The target was a PABC domain-containing protein from Ranunculales, possibly a single domain of it.

Target sequence: MLGEQLYPLVKNIEHDYAGKITGMLLEMDKTEVLHLIESPDALKRKVSEAMDVLQRAGSGTDAADQLGSLSLN

Starting antibody Fv, with heavy (HC) and light (LC) chains each numbered sequentially: VH: QVQLVQSGAEVKKPGASVKVSCKASGYTFTDQSMNWVRQAPGQGLEWIGWINPDSGKTKYNEKFKGRVTMTRDTSISTAYMELSRLRSDDTAVYYCATTIVEGDEVFYYWGQGTLVTVSS VL: DIQMTQSPSSLSASVGDRVTITCKASQNIENVLAWFQQKPGKAPKALIYSASILVSGVPSRFSGSGSGTDFTLTISSLQPEDFATYYCQQDLESPDTFGQGTKLEIK

Co-folded model of the target and the binder:
């Protein structure tokens, strides 16, 4: 899949949560993921949305796991 | 043509501060994070921290928290790392480094390094 | 912090030898591991990322393998320019950490 391309791009935006955010984004439709890889501004916005979701899920160690299947559209 | 050019060597006394610059060219500075890594003479590599040049967000290795500040000036595509309250074991070569993704390839670029010597 | 332990710390080899260097992570880092080569007085040079993907321009005699906690860098036929120090790095979890290095010397 596209994880090896997406992870370093997400890491450029969010250091600590790059793995969790990448996992969340990979649950999206493949066409949307390809768009994020090709559009830095779209990726920055989507990563910000993912961070908002993680923060609303609380501060527990399991927050990203609980949200791993969530669509971020 | 991607290039990271760092400021020159510094000699400092214990207790002083140093600020190393890293000027980037050949890519969109705000699209790529910047990492700082150091290497004491004859030793291995040690990650100091990371900055997102777009947002200014930073993450520091806890070993340096309270003594390190990373900043940038996007108008001149330059990142900075400042280390305060220097001591002799801060003597090292300091590197800036970035990772650039183009298509399905990942590229790594490092600055030439800046020697910081801390001695009485 | 994730500790990265390289083995051996140093080794001597001859031109043409097959060389294997290992890196062990203290916890699962998936495949988020890079290998770097460093020569004296120079910045490190990336060889491998994502455990097994060769950086563009790196000779095909270099290869990487492994996932989880155990990783290997292999040089299939050592060349004179390969005498250097090699580092592994994980950047899955903060802080990013490097192995202690493996110095490859001419026998």
């Amino acid at each position: 899949m596209l994880g090896e391309q997406l992870y370093p791009l997400v890491k450029n935006i969010e250091h600590d949560y790059a793995g969790k955010i990448t996992g969340m984004l990979l649950e999206m439709d493949k066409t949307e993921v390809l768009h994020l890889i090709e559009s830095p501004d779209a990726l920055k916005r989507k990563v910000s949305e993912a961070m908002d979701v993680l923060q609303r899920a609380g501060s527990g160690t399991d927050a990203a796991d609980q949200l791993g299947s969530l669509s971020l559209n | 043509q991607v290039q990271l050019v760092q400021s020159g060597a510094e000699v400092k006394k214990p207790g002083a501060s140093v600020k190393v610059s890293c000027k980037a060219s050949g890519y969109t500075f705000t699209d790529q994070s910047m990492n700082w890594v150091r290497q004491a003479p004859g030793q291995g590599l040690e990650w100091i921290g990371w900055i997102n040049p777009d947002s200014g967000k930073t993450k520091y290795n806890e070993k340096f928290k309270g003594r390190v500040t990373m900043t940038r000036d996007t108008s001149i595509s330059t990142a900075y790392m400042e280390l305060s309250r220097l001591r002799s074991d801060d003597t090292a070569v300091y590197y800036c480094a970035t990772t650039i993704v183009e298509g399905d390839e990942v590229f790594y670029y490092w600055g030439q390094g800046t020697l910081v010597t801390v001695s009485s | 912090d994730i500790q990265m332990t390289q083995s051996p710390s140093s080794l001597s080899a001859s031109v043409g030898d097959r060389v294997t260097i290992t890196c062990k992570a203290s916890q699962n880092i998936e495949n988020v591991l890079a290998w770097f080569q460093q020569k004296p007085g120079k910045a490190p040079k990336a060889l491998i990322y994502s455990a097994s993907i060769l950086v563009s321009g790196v000779p095909s005699r270099f290869s990487g393998s492994g996932s989880g906690t155990d990783f290997t860098l292999t040089i299939s036929s050592l060349q004179p320019e390969d005498f250097a120090t090699y580092y592994c790095q994980q950047d899955l979890e903060s802080p990013d950490t490097f192995g202690q290095g493996t110095k490859l010397e001419i026998k």

All structures and binding effects were predicted from computer models rather than measured.

The first candidate carried HC Q32N, in CDR-H1, and its predicted affinity was higher than that of the starting design. HC Q32 had formed a hydrogen bond with N12 on a target helix, and the asparagine made the same bond. The change kept the amide group while shortening the side chain by one carbon. A less flexible side chain may have been easier to hold in place, although the contacts themselves did not explain the gain. This candidate became the reference.

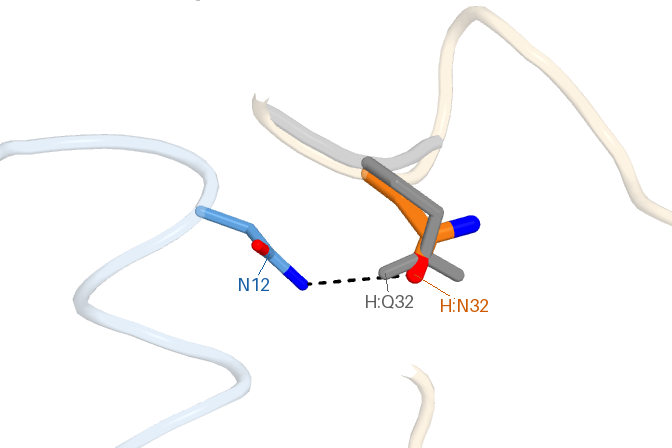
HC Q32N beside target N12, with the old side chain in gray, the new one in orange and the target in blue. Dashes in these pictures mark polar contacts in a single prediction; the text follows the consensus of the predictions, so the two can differ.

HC D31G, one position earlier in the same loop, gave a much lower predicted affinity than the reference. The aspartate had packed against target P40 and formed a salt bridge with target K44, despite lying near the like charge of target D41. Glycine kept neither interaction and only grazed target N12. Across the interface, the salt bridge between LC D91 and target K11 also disappeared. The aspartate's packing and charge pairing were probably worth more than any repulsion it suffered, and it was retained.

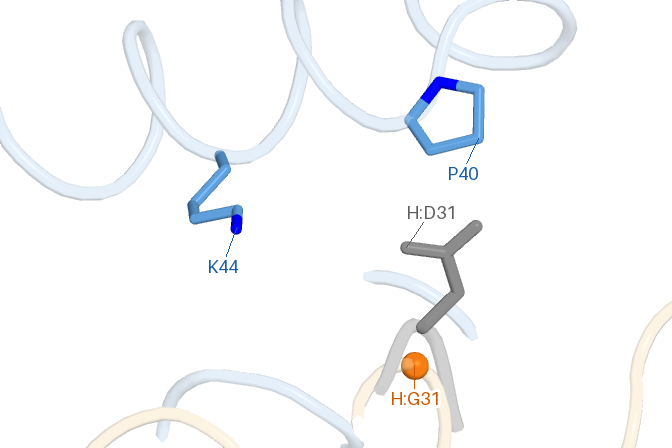
HC D31G with target P40 and K44.

With HC V101I, in CDR-H3, predicted affinity was lower. Valine and isoleucine both packed against P8 and L9, a nonpolar patch on the target helix. The losses came elsewhere, as HC N32 gave up its hydrogen bond to target N12 and LC D91 its salt bridge to target K11. The extra carbon may have nudged the helix away from these polar partners, so the valine stayed.

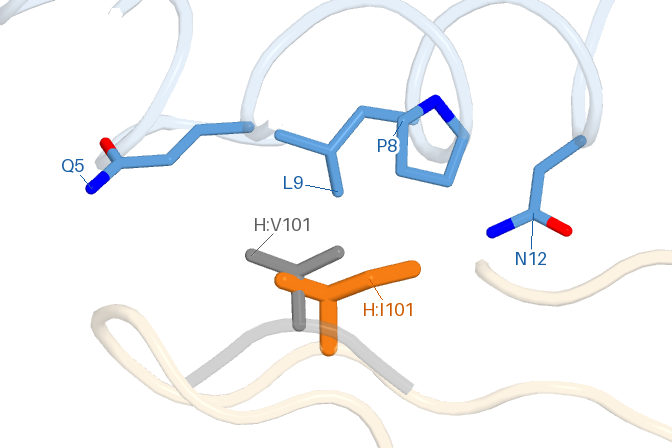
HC V101I with target Q5, P8, L9 and N12.

Further along CDR-H3, HC V106P lowered predicted affinity sharply. The valine had made only glancing contact with target E4 and P8, yet the proline candidate could not be placed reliably on the target. Proline restricts the backbone and has no amide hydrogen to donate, so it may have disturbed the shape of the loop. The reference was unchanged.

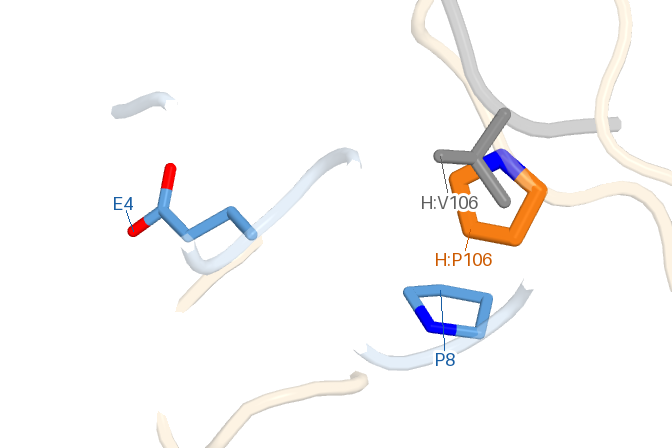
HC V106P with target E4 and P8.

Predicted affinity was also lower for LC S50I, in CDR-L2. The small serine had rested against target E4, whereas isoleucine merely brushed target E4 and Y7. LC D91 now packed against target K11 but lost its salt bridge to that residue. A branched hydrocarbon was plausibly a poor neighbor for the charged glutamate, and its bulk may have shifted the light chain's seating. The serine was kept.

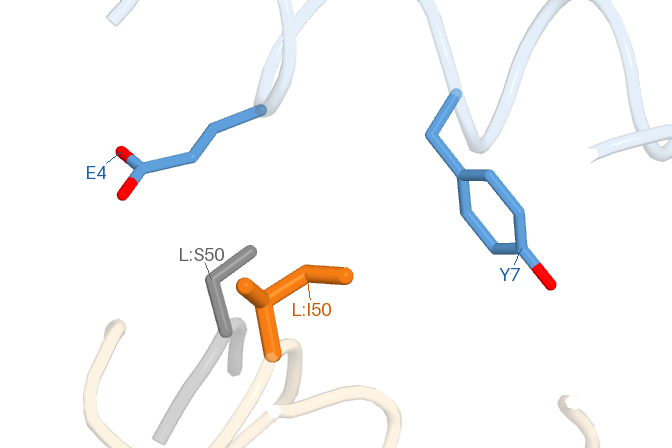
LC S50I with target E4 and Y7.

LC N31S, in CDR-L1, left predicted affinity about the same. The asparagine had only just reached target E4, and the shorter serine had no consistent contact with the target. Giving up such a marginal contact apparently cost little, but it brought no benefit either, and the change was not carried forward.

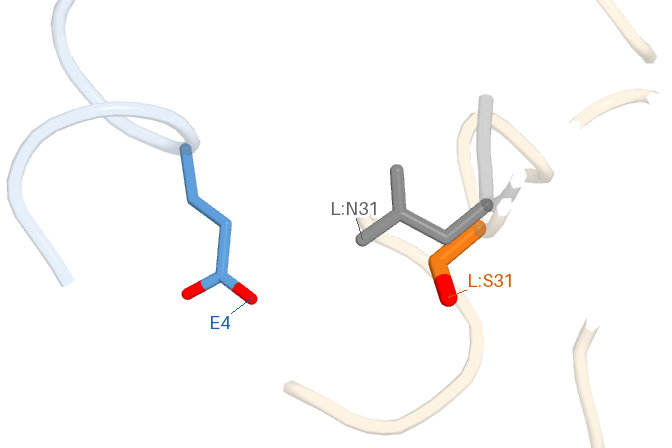
LC N31S with target E4.

The next candidate, HC N32Y, had a lower predicted affinity than the reference. The asparagine's hydrogen bond to target N12 was replaced by packing of the tyrosine against the same residue. LC D91 gained packing against target K11, but this did not compensate. Taken with the earlier glutamine, the result suggested that a compact amide suited this position better than a longer amide or an aromatic ring. HC N32 remained.

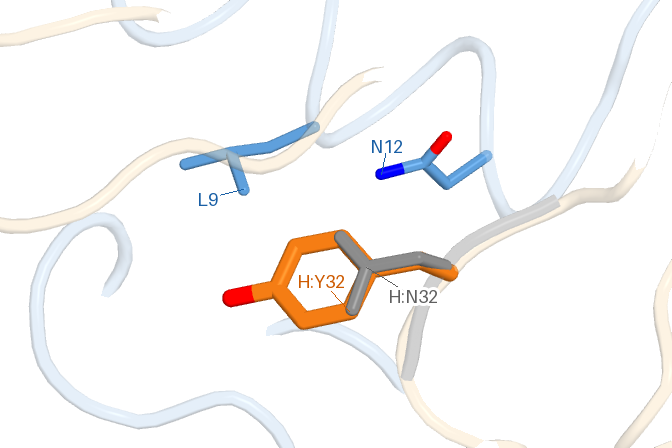
HC N32Y with target L9 and N12.

When HC G103R was introduced into CDR-H3, predicted affinity fell. The glycine had lain at the fringe of the interface, lightly touching target Q5, I37 and E38. Arginine could in principle pair with the glutamate, but it found no stable partner on the target. A long, charged side chain may have been awkward to accommodate here, though the contacts gave no clear cause. The change was dropped.

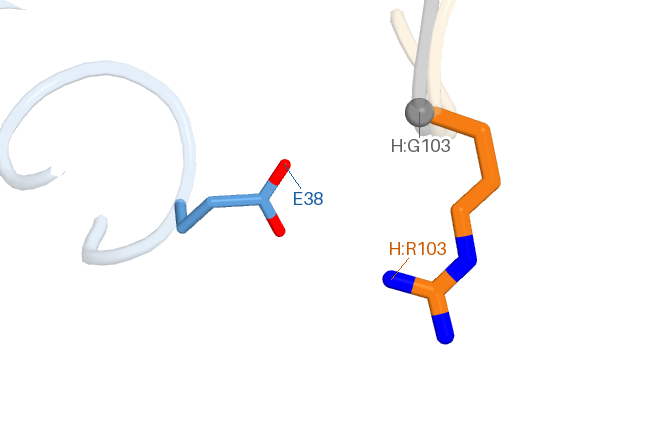
HC G103R with target E38.

HC N52D, in CDR-H2, produced a far lower predicted affinity. The asparagine had hydrogen-bonded to the backbone of target I13, where the helix gives way to a loop. With aspartate, the models yielded no dependable binding arrangement. The two side chains are nearly the same size, but aspartate ordinarily cannot donate a hydrogen bond. If the asparagine was donating to a backbone carbonyl, the change would have left a negative charge facing that oxygen. The asparagine stayed.

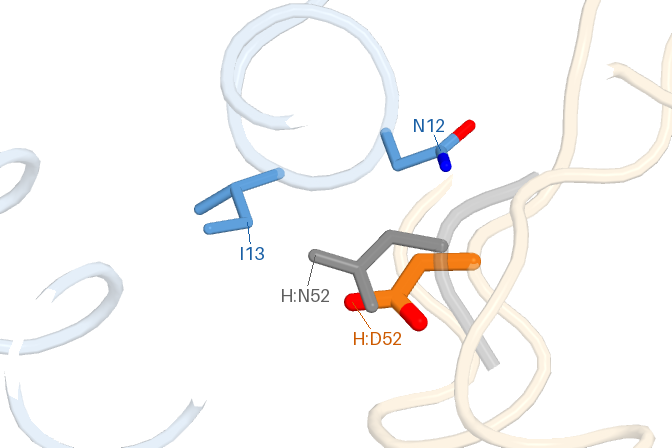
HC N52D with target N12 and I13.

Predicted affinity was much lower with HC D31H. In place of the aspartate's packing on target P40 and salt bridge to target K44, no contacts could be assigned, because the candidate's position on the target was uncertain. Histidine is bulkier and lacks the negative charge. Since glycine had also fared badly, the likeliest common cause was loss of the short acidic side chain that complemented the lysine. The reference kept HC D31.

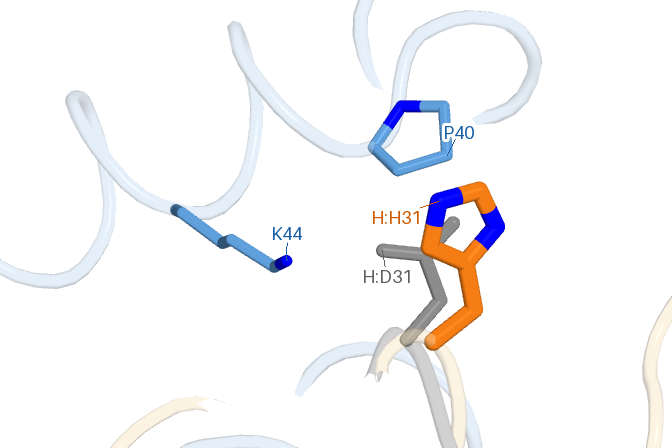
HC D31H, laid onto the earlier design's pose, with target P40 and K44.

HC G103S made essentially no difference to predicted affinity. The glycine's faint contacts with target Q5, I37 and E38 were gone, and serine formed no lasting ones of its own. Arginine had likewise made none, so those faint contacts probably did not account for its penalty. The position appeared to tolerate a small side chain better than a large, charged one. Glycine was retained.

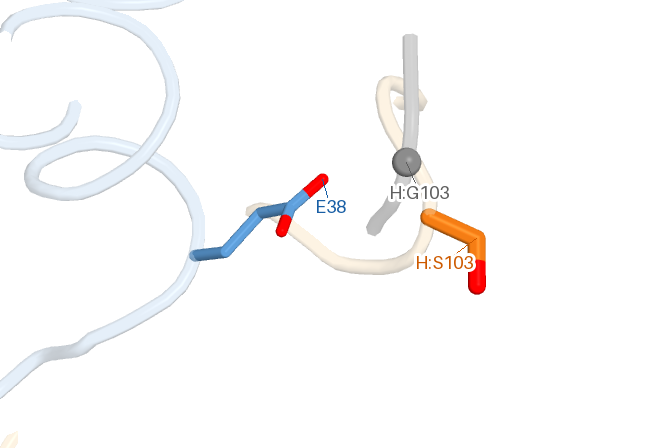
HC G103S with target E38.

For HC K59T, in CDR-H2, predicted affinity was roughly unchanged. The lysine had packed against H15 and D16 in the target loop and formed a salt bridge with that aspartate. Threonine kept only the packing on target H15. Meanwhile, LC S94 gained a hydrogen bond to target D16, and HC D31 no longer sat close to the like charge of target D41. These adjustments may have offset the missing salt bridge. With no net gain, the lysine stayed.

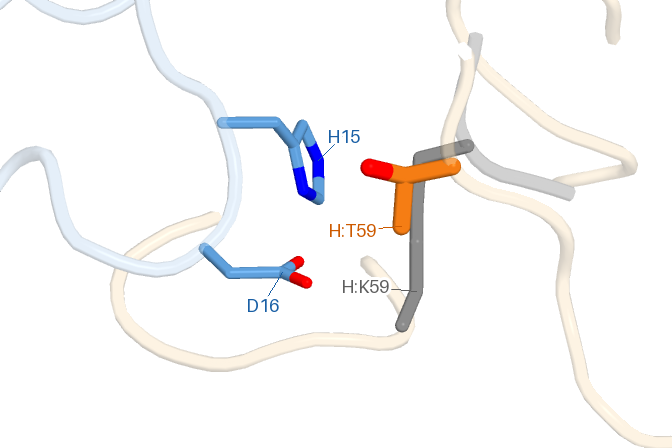
HC K59T with target H15 and D16.

A large drop in predicted affinity followed HC S33Y, in CDR-H1. The serine had fitted closely against target N12, hydrogen-bonding to it through both backbone and side chain. The tyrosine candidate did not settle into a credible complex. Although tyrosine also carries a hydroxyl, it holds that group at the far end of a large ring, which probably could not fit the space the serine occupied. The change was discarded.

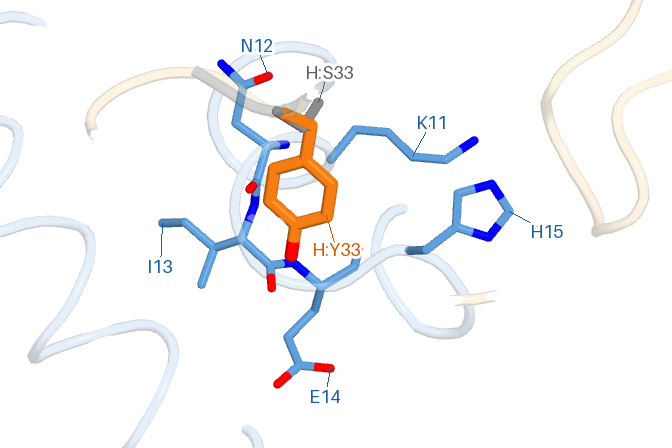
HC S33Y, laid onto the earlier design's pose, with target K11, N12, I13, E14 and H15.

HC N52L gave a far lower predicted affinity than the reference. Leucine could not reproduce the asparagine's hydrogen bond to the backbone of target I13, and the models again offered no trustworthy placement. Both a charged and a nonpolar substitute of broadly similar shape had now fared badly. This pointed to the amide's hydrogen-bond donor as the important feature, and HC N52 was kept.

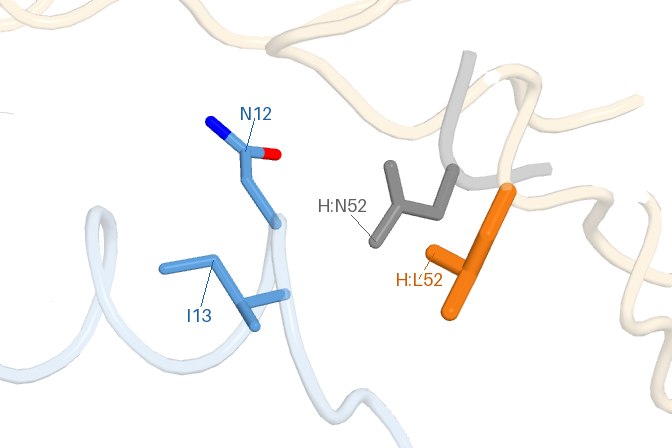
HC N52L with target N12 and I13.

At the neighboring CDR-H2 position, HC P53T raised predicted affinity. Neither proline nor threonine made a persistent contact with the target, so direct contacts did not explain the result. The position lies between HC N52, which bonded to the backbone of target I13, and HC D54, which paired with target K44. Releasing the proline's backbone constraint may have let the loop present those neighbors more favorably. This candidate became the reference, carrying both HC Q32N and HC P53T.

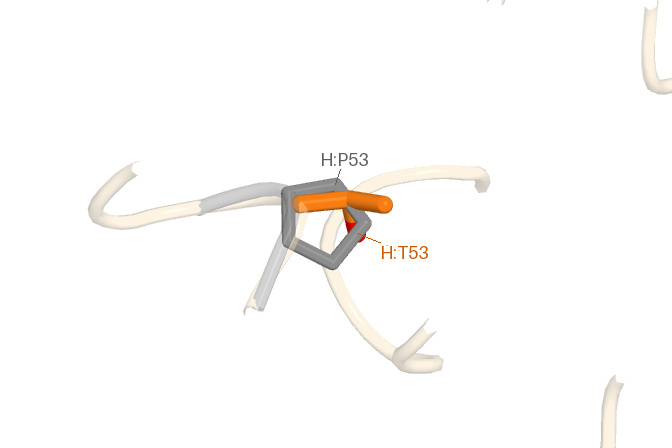
HC P53T, with the old binder laid onto the new pose and no target residue close enough to be drawn.

LC N31S was then tried on the updated reference, and predicted affinity stayed about level. In this background the asparagine had formed a hydrogen bond with target E4, while serine again had no regular contact. Losing even that bond made little difference, perhaps because water could replace it at the edge of the interface. The asparagine was retained.

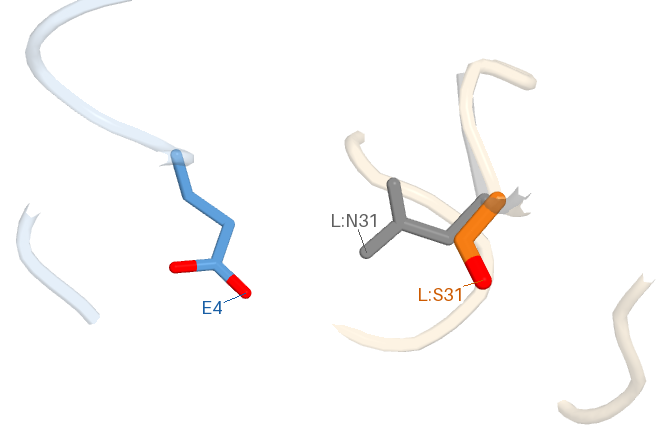
LC N31S with target E4.

The best design overall combined HC Q32N and HC P53T. Its predicted affinity was far higher than that of the starting design, and its interface was modelled with moderate confidence. In that model, the backbone of HC T30 hydrogen-bonded to target K44. The bond from HC N32 to target N12 was no longer among the steady contacts, which left the reason for the asparagine's benefit uncertain.

Final sequence: VH: QVQLVQSGAEVKKPGASVKVSCKASGYTFTDNSMNWVRQAPGQGLEWIGWINTDSGKTKYNEKFKGRVTMTRDTSISTAYMELSRLRSDDTAVYYCATTIVEGDEVFYYWGQGTLVTVSS VL: DIQMTQSPSSLSASVGDRVTITCKASQNIENVLAWFQQKPGKAPKALIYSASILVSGVPSRFSGSGSGTDFTLTISSLQPEDFATYYCQQDLESPDTFGQGTKLEIK

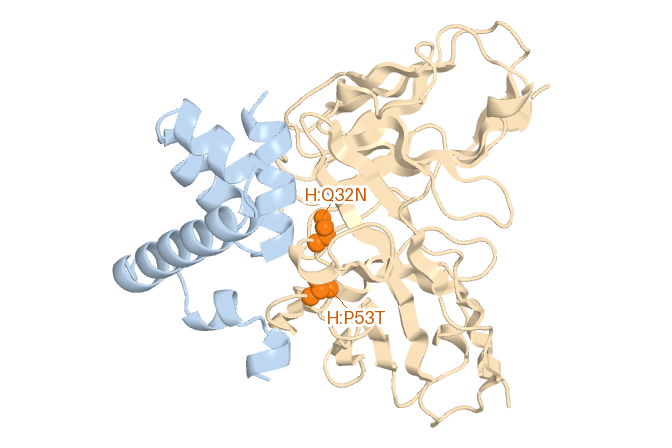
The whole final complex, with the target in pale blue, the binder in pale orange and the side chains that differ from the start as orange spheres.

The predictions favored a binder that met target N12 and I13 with compact polar side chains: serine at HC 33, an asparagine donor at HC 52 and asparagine nearby at HC 32. They also favored aspartate at HC 31, against target P40 and K44, valine at HC 101, on target P8 and L9, and a small polar residue at LC 50, beside target E4. Threonine was preferred to proline at HC 53, apparently for an indirect reason.

Other contacts supported the modelled interface but were never tested by direct changes. Acidic LC D91 and D96 paired with target K11, HC D54 with target K44, and basic HC K57 with target E14. Aromatic HC W47 and W50 packed against target H15, with HC W50 also covering target I13 and E14, while LC V32 and I53 rested on target Y7 and E4, respectively. LC 31 and HC 59 tolerated smaller polar residues, and HC 103 tolerated serine.

The predictions argued against added bulk at HC 32, HC 33, HC 101 and LC 50, arginine at HC 103 and proline at HC 106. They argued strongly against removing either the acid at HC 31 or the amide at HC 52.